# Fitting a minibinder to a helix and sheet of a UPF0102 protein

An arginine sits at the end of a helix in UPF0102 protein DEO39_01935, from a Clostridiales bacterium, beside a second arginine and a patch of tyrosines and leucines. This mix of positive charge and hydrophobic surface formed part of the site for a 66-residue minibinder.

The target sequence, possibly a single domain of the protein: MTRNQDIGKHSEEYVAQYLERRGARILARNYSVHNVGEIDIICVYKEKILVIEVKSRDFRTRYGTPEESVTKSKQQKIMRTMLDYCRENDIRLECVSYYVAGVIHDEAGRILNVQFTSFI

The starting binder: MKVSEAIEILKEFIENERTSPFGDPEVLAQAEELLRLLKSGRREEANEILDEMGPSMAEFKESLLD

Predicted structure:
Amino acid sequence: MTRNQDIGKHSEEYVAQYLERRGARILARNYSVHNVGEIDIICVYKEKILVIEVKSRDFRTRYGTPEESVTKSKQQKIMRTMLDYCRENDIRLECVSYYVAGVIHDEAGRILNVQFTSFI
Amino acid sequence: MKVSEAIEILKEFIENERTSPFGDPEVLAQAEELLRLLKSGRREEANEILDEMGPSMAEFKESLLD
Repeated sequence: MTRNQDIGKHSEEYVAQYLERRGARILARNYSVHNVGEIDIICVYKEKILVIEVKSRDFRTRYGTPEESVTKSKQQKIMRTMLDYCRENDIRLECVSYYVAGVIHDEAGRILNVQFTSFI
Repeated sequence: MKVSEAIEILKEFIENERTSPFGDPEVLAQAEELLRLLKSGRREEANEILDEMGPSMAEFKESLLD
């Protein structure tokens, strides 16, 4: 397993556990709609539905321009994918909030921090 | 990692927890105490706080040991 693949899997697991410890309930992970897109985490937190996109960063590079925003193309794919999820689960789209979880790790892939930034 | 790097990362953790929609006041209080102890060189007391914070800080503790 490459360093990036291992870090990405570890980052997503960390974010899920972070949210669960704070009272979130995970509804889906890696929810995918063929030819539309994929969502890393869907959860419920204090009666709000959250869509979380996970991005990993090395702590040594965090001093530059801060967070990578989700591109407009990726935002559209996430939104279209979530629309499908909402239809299948009778969720009103107005109840959905979108976040990027920026996960900071060390050289060994150990996770040190996470930052949540809203998008859309 | 070096203690100075750990202090900077912990400052960012504290700010993130303070401003996060998912922030936890107890975690924030523990992190602020941890920062104070690290800045004072009180490493053993800092390790006790890390143990009390549980799995969420376990990897941070491992990074400090390197």

All structures here were modelled, and every effect on binding was predicted from those models rather than measured. Each mutant was built from and compared with the template, meaning the best design up to that point.

## The first helix, its loop and the start of the fourth helix

The first mutant carried p.Phe13Pro in the binder's first helix, where phenylalanine had rested against target Asn113. It was predicted to bind worse. Proline only grazed target Leu112, and the binder shifted, gaining contacts with the target's helix while binder Met1, Glu5 and Ile9 lost packing against target Leu112 or Phe59. Proline cannot donate a backbone hydrogen bond, so it probably distorted the helix.

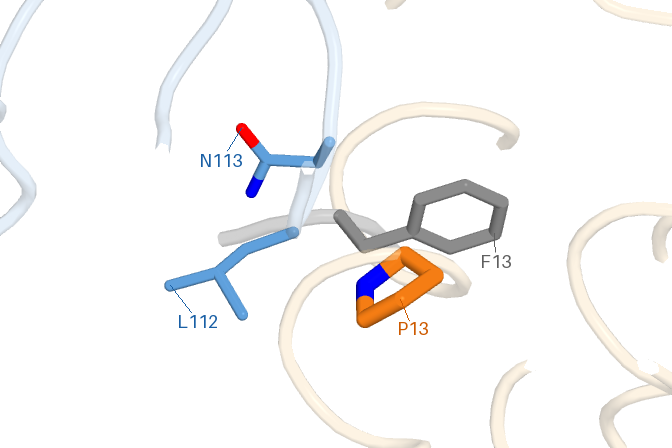
Binder p.Phe13Pro near target Leu112 and Asn113, with the old side chain in gray, the new one in orange and target residues in blue. Here and below, any dashes link polar atoms that lie close in one sampled model; the text goes by what most predictions agree on, which may be fewer bonds.

The substitutions p.Ser20Ile and p.Phe22Ile came together in the following loop. Serine had brushed target Tyr18 and Phe116, while phenylalanine had nestled among target Leu19, Tyr45, Leu50, Tyr99 and Phe116, with a backbone hydrogen bond to target Arg22. The predicted effect was strongly negative. No reliable pose emerged. Isoleucine may fill that pocket less well than an aromatic ring, though either change could have been responsible.

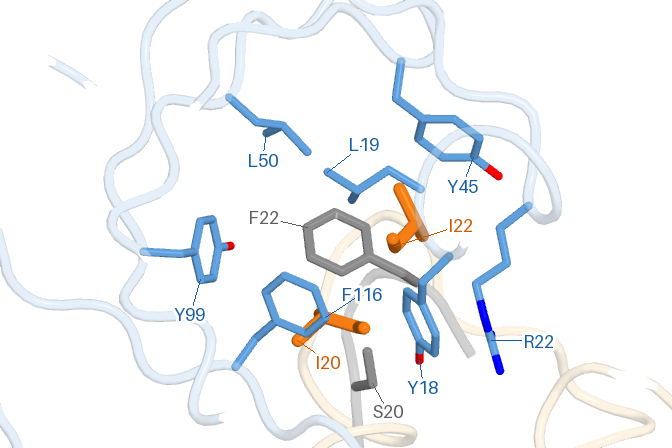
Binder p.Ser20Ile and p.Phe22Ile with target Tyr18, Leu19, Arg22, Tyr45, Leu50, Tyr99 and Phe116.

In the binder's fourth helix, p.Pro55Gln replaced a proline in faint contact with target Arg21. This mutant was predicted to bind far worse and could not be placed with confidence. So light a contact does not explain the result, although a long side chain may fit poorly here.

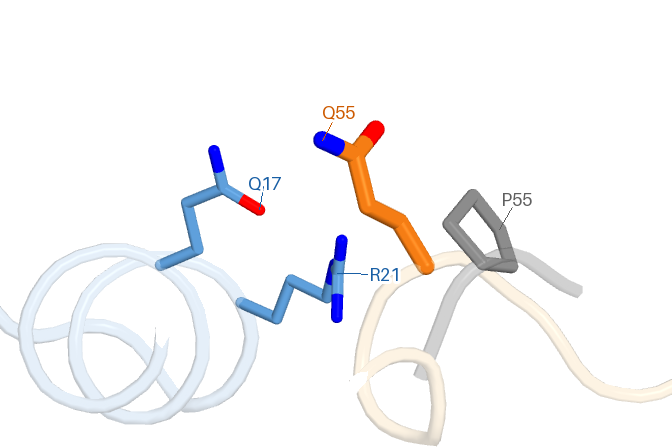
Binder p.Pro55Gln, laid onto the template's pose, near target Gln17 and Arg21.

Back in the first helix, p.Ile9Thr altered a residue that had packed against target Phe59 and Leu112. It was computed to be highly unfavorable, and the binding mode became uncertain. Smaller and more polar than isoleucine, threonine was probably a poor partner for these hydrophobic side chains.

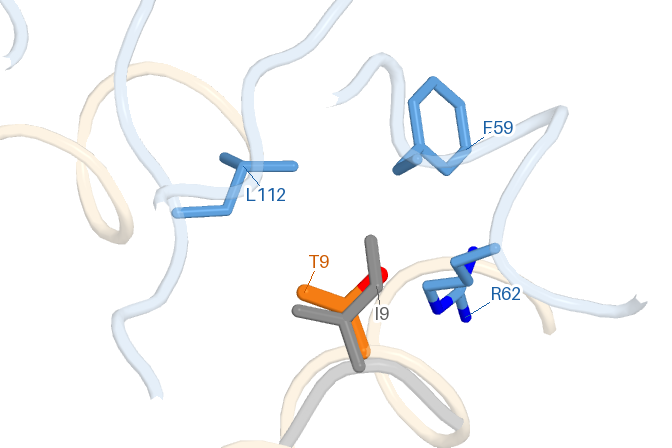
Binder p.Ile9Thr, laid onto the template's pose, near target Phe59, Arg62 and Leu112.

## The hydrophobic pocket and the binder's C-terminus

One mutant combined p.Phe22Asn, at the ring in the target's leucine and tyrosine pocket, with p.Asp66Tyr at the binder's C-terminus. That aspartate had formed a salt bridge with target Arg110 while lying close to the similarly charged target Asp106. The pair underperformed badly in silico and yielded no dependable pose. A small polar amide is ill suited to a hydrophobic pocket, but the tyrosine's part could not be separated out.

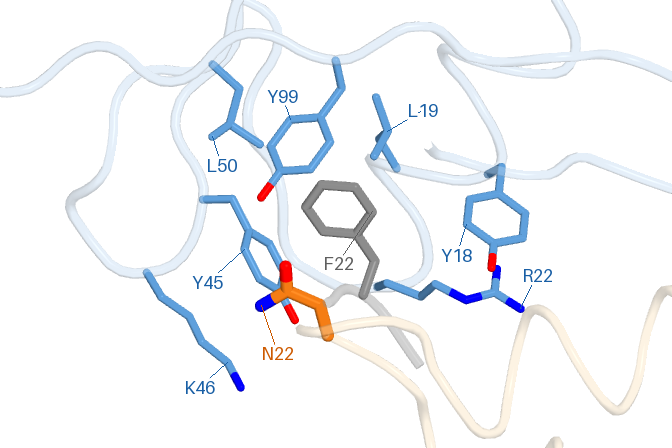
Binder p.Phe22Asn, laid onto the template's pose, among target residues including Leu19, Arg22, Tyr45, Leu50 and Tyr99.

The same terminal aspartate, between target Arg110 and Asp106, was then changed alone by p.Asp66Ala. The mutant was predicted to bind far better and became the template. Alanine only skimmed target Arg110, but binder Ser63 now packed against that arginine, and binder Ser56 gained a backbone hydrogen bond with target Tyr14. Relieving the repulsion from target Asp106 apparently outweighed losing the salt bridge.

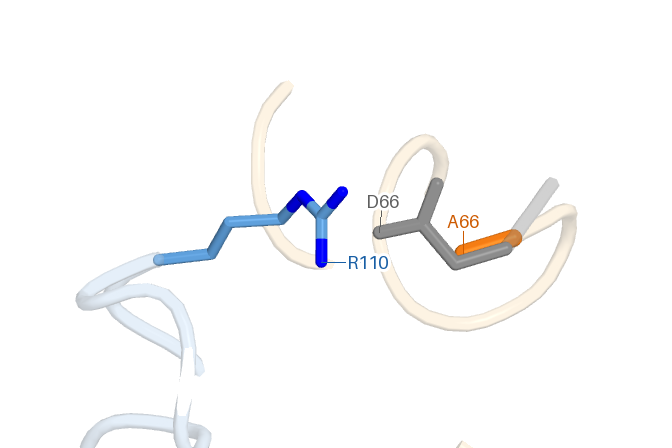
Binder p.Asp66Ala beside target Arg110.

## Along the target's helix and strand

Next, p.Ser56Asp put an acid in place of the fourth-helix serine that had bonded through backbone to target Tyr14. It was predicted to be helpful and was carried forward. Aspartate kept that bond, packed against target Tyr18 and formed salt bridges with target Arg21 and Arg22, although binder Phe22 lost its packing on target Tyr99. The likely reason was that this negative charge faced a positive patch.

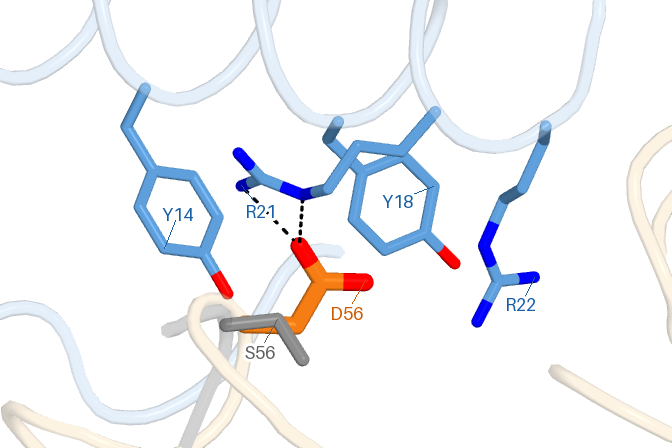
Binder p.Ser56Asp with target Tyr14, Tyr18, Arg21 and Arg22.

The following mutant paired p.Glu12Met with p.Pro55Ala. In the template, the glutamate had made only glancing contact with target Ile104 and Gln115, and the proline had packed against target Arg21. The pair outperformed the template in silico, and both substitutions were kept. Methionine packed on target Ile104 and Gln115, with a backbone hydrogen bond to the latter, while alanine maintained the contact with target Arg21.

Nearby, binder Asn16 gained hydrogen bonds to target Tyr18 and the backbone of target Val114, and binder Asp24 met target Arg22. Binder Asp56 lost its contacts with target Tyr14 and Tyr18. A flexible hydrophobic side chain plausibly suited the target's strand, but neither substitution could be credited alone.

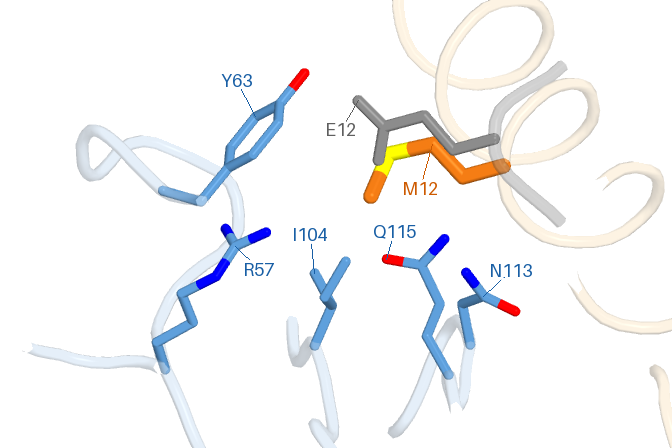
Binder p.Glu12Met with target Arg57, Tyr63, Ile104, Asn113 and Gln115.

With p.Ser20Arg, a long basic side chain replaced the loop serine that had lightly touched target Phe116. The substitution was predicted to be very harmful. Arginine packed against target Tyr18 and Phe116 and hydrogen-bonded to the tyrosine, but binder Asn16 lost its own bond to that residue. The new charge also lay near target Arg22, so repulsion and the displaced bond probably cost more than the added contacts returned.

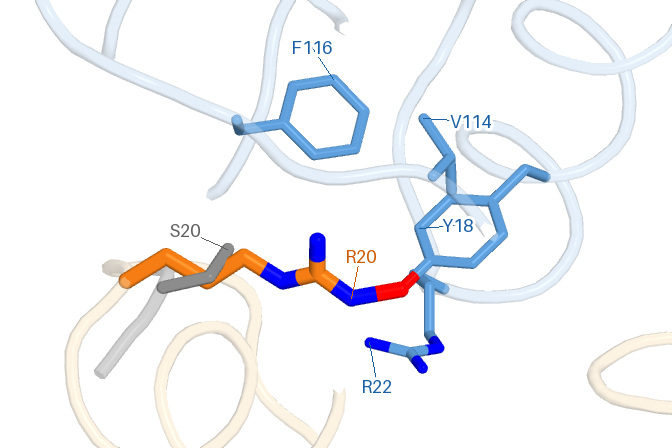
Binder p.Ser20Arg with target Tyr18, Arg22, Val114 and Phe116.

## The binder's tail and the polar center

At the C-terminus, p.Ala66Leu enlarged the alanine that had skimmed target Arg110. It was predicted to be harmless but no improvement, and was not kept. Leucine found no lasting partner on the target, though binder Ile9 picked up packing on target Ile104. Extra hydrophobic bulk seemed to have nothing to rest on here.

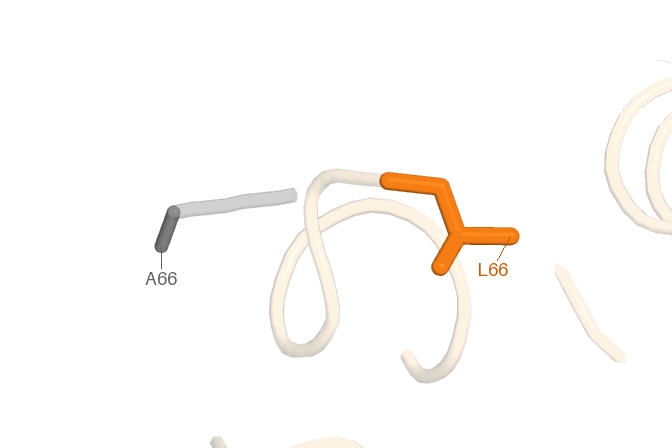
Binder p.Ala66Leu, with the template laid onto the mutant's pose and no target residue near enough to be drawn.

Another mutant joined p.Asn16Ser with p.Ser20Trp. The first-helix asparagine had hydrogen-bonded to target Tyr18 and the backbone of target Val114 and Phe116, and packed on target Gln115; the serine had just reached target Phe116. The combination was computed to be very unfavorable, with no trustworthy pose. Serine may be too short to bridge the target's helix and strand, tryptophan may have crowded the loop, or both.

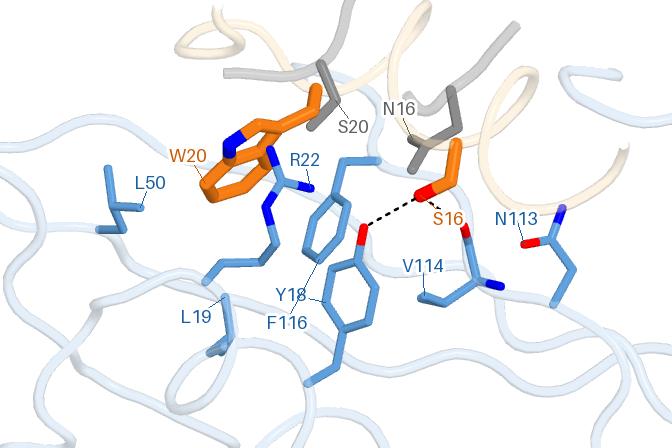
Binder p.Asn16Ser and p.Ser20Trp among target residues including Tyr18, Arg22, Asn113, Val114 and Phe116.

Both p.Glu17Leu and p.Phe22Arg changed residues facing target Arg22. The glutamate had formed a salt bridge with it and a hydrogen bond with target Tyr18, while the phenylalanine had packed against it and target Leu19, Tyr45, Leu50 and Phe116. The mutant was predicted to bind much worse, and its placement was unresolved. Removing a complementary acid and putting a positive charge in a hydrophobic pocket were both plausible causes.

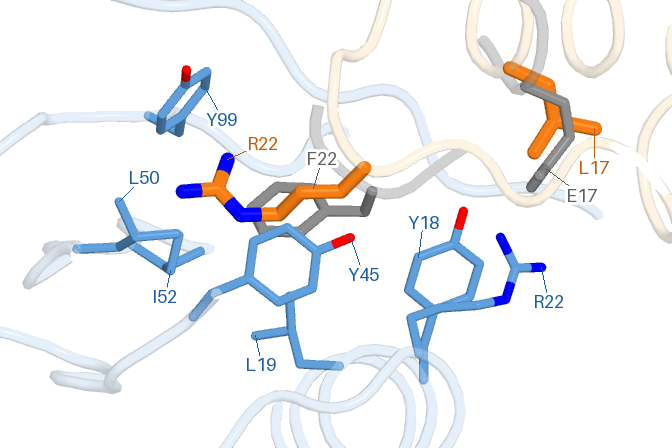
Binder p.Glu17Leu and p.Phe22Arg, laid onto the template's pose, with target Tyr18, Leu19, Arg22, Tyr45, Leu50, Ile52 and Tyr99.

The terminal alanine, in marginal contact with target Arg110, was also exchanged through p.Ala66Met. The predicted effect was neutral, and the template stayed. Methionine touched that arginine just as lightly, while binder Ile9 gained packing on target Ile104 and a backbone hydrogen bond with target Asn113. The similar results for alanine, leucine and methionine suggested that shedding the acid mattered more than side-chain size.

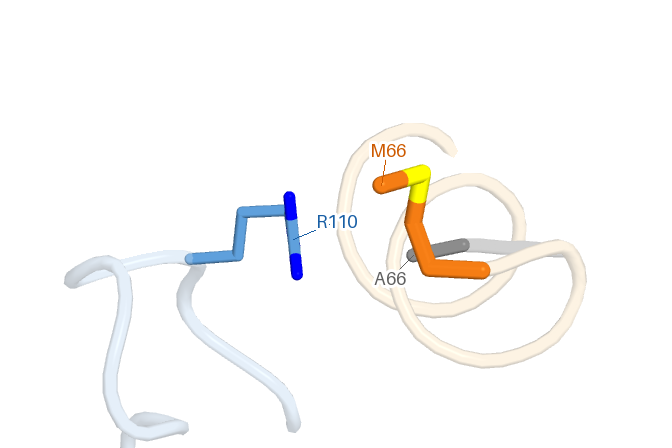
Binder p.Ala66Met beside target Arg110.

## Around target Tyr18 and Arg22

In one mutant, p.Asn16Val replaced the asparagine linking target Tyr18 to the strand backbone, and p.Val27Asp replaced a second-helix valine that had grazed target Arg22. It underperformed in silico. Aspartate formed a salt bridge with that arginine, and binder Asp56 regained target Tyr14 and Tyr18, but valine kept only the packing on target Gln115. Binder Met12 also lost its packing, and binder Glu17 its bond to target Tyr18. The missing hydrogen bonds may have outweighed the new salt bridge, though neither change was tested alone.

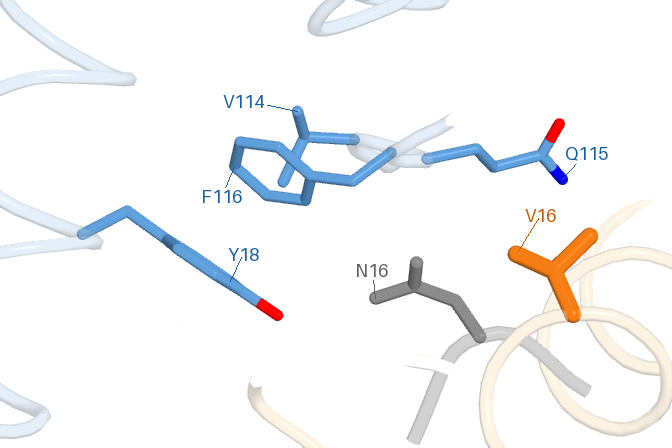
Binder p.Asn16Val with target Tyr18, Val114, Gln115 and Phe116.

The substitution p.Glu17Lys reversed the charge of the binder glutamate that had engaged target Tyr18 and Arg22. Its predicted effect was strongly negative, and no convincing pose remained. Lysine presumably turned attraction to the arginine into repulsion.

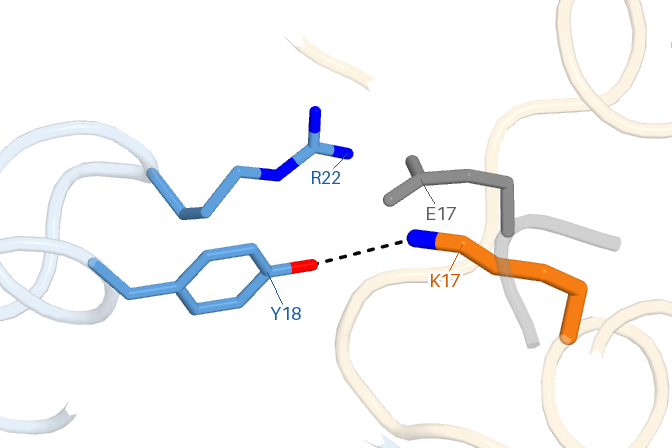
Binder p.Glu17Lys near target Tyr18 and Arg22.

With p.Glu17Gln, the same partner of target Tyr18 and Arg22 kept its shape but lost its charge. The mutant was predicted to bind far worse. Glutamine made no salt bridge and merely brushed the tyrosine. Binder Asn16 lost its bonds to target Tyr18 and Val114, and binder Met12 left target Ile104, although binder Asp56 recovered target Tyr14 and Tyr18. The negative charge itself therefore seemed to steady the surrounding contacts.

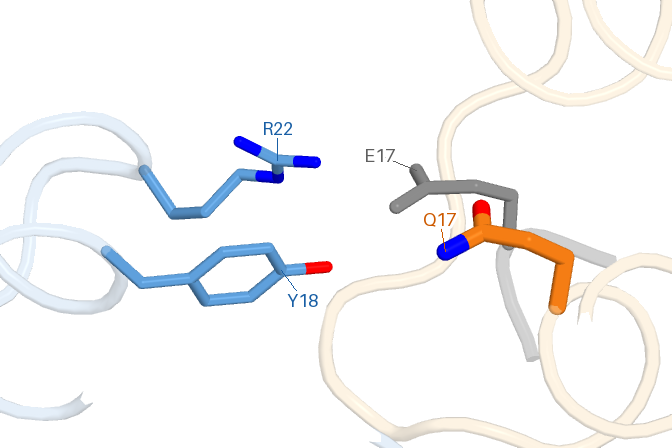
Binder p.Glu17Gln near target Tyr18 and Arg22.

The neighboring substitutions p.Asn16Thr and p.Glu17Ile replaced both binder residues bonded to target Tyr18, one also reaching the strand backbone and the other target Arg22. They were predicted to be very harmful, and the complex could not be modelled reliably. Losing the acid may have been enough, but branching close to the backbone also makes both new residues awkward in a helix.

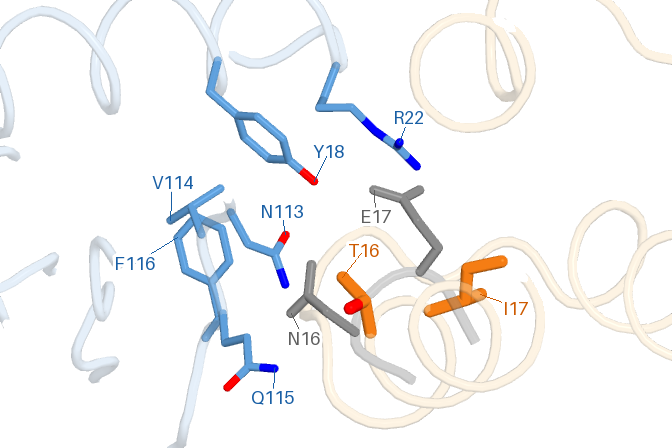
Binder p.Asn16Thr and p.Glu17Ile with target Tyr18, Arg22, Asn113, Val114, Gln115 and Phe116.

## The two flanks of the site

The substitutions p.Pro21Val and p.Glu59Trp lay on different sides of the interface. The loop proline had packed on target Tyr99, with a backbone hydrogen bond to target Tyr45. The fourth-helix glutamate had hydrogen-bonded to target His10 and the backbone of target Ile111, and packed on target Arg110 and Ile111. Together the changes were computed to be highly unfavorable.

Valine kept only the packing on target Tyr99, while tryptophan moved over to pack on target Leu112 and bond to its backbone. Binder Asn16 gained contacts with target Asn113, but binder Met1, Glu5 and Met12 lost packing. A looser loop or the bulky ring may have unseated the first helix; their shares were unknown.

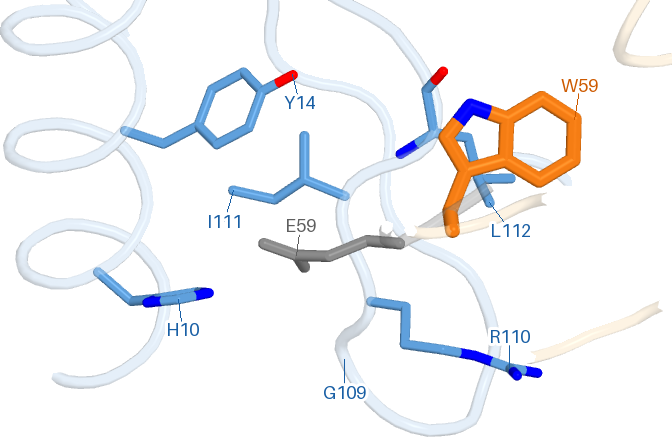
Binder p.Glu59Trp with target His10, Tyr14, Gly109, Arg110, Ile111 and Leu112.

## What the predictions favor at this site

The best design carried p.Glu12Met, p.Pro55Ala, p.Ser56Asp and p.Asp66Ala. It was predicted to bind far better than the starting binder, and its interface was modelled with confidence.

Its sequence: MKVSEAIEILKMFIENERTSPFGDPEVLAQAEELLRLLKSGRREEANEILDEMGADMAEFKESLLA

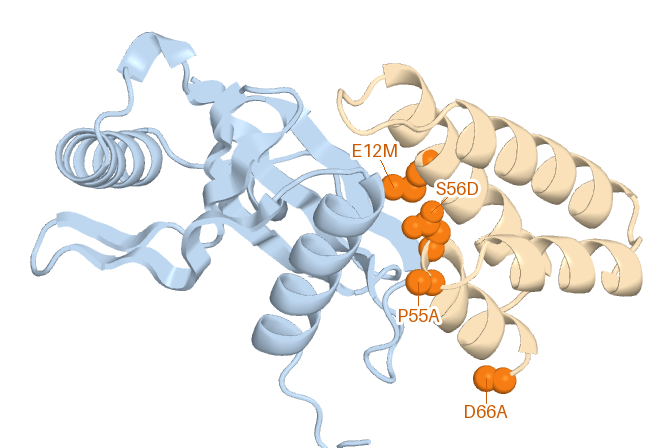
The final complex, with the target in pale blue, the binder in pale orange and side chains that differ from the start as orange spheres.

The predictions favored acids facing the target's arginines: binder Glu17 against target Arg22, where even glutamine did not suffice, and binder Asp56 against target Arg21 and Arg22. They also favored hydrophobic packing by binder Ile9 on target Phe59 and Leu112, and keeping binder Phe13 against target Asn113.

Other preferences rested on paired substitutions and were less certain. These included an aromatic ring at binder position 22 for the pocket of target Leu19, Tyr45, Leu50 and Phe116, and binder Asn16 bridging target Tyr18 and the strand backbone. The same caution applied to binder Met12 on target Ile104, a compact residue at binder position 55, binder Pro21 by target Tyr45, and binder Glu59 by target His10.

The predictions argued against positive charge near target Arg22, larger side chains in place of binder Ser20, and proline within the binder's first helix. At binder position 66, near target Asp106, they favored an uncharged residue over an acid, and alanine was enough.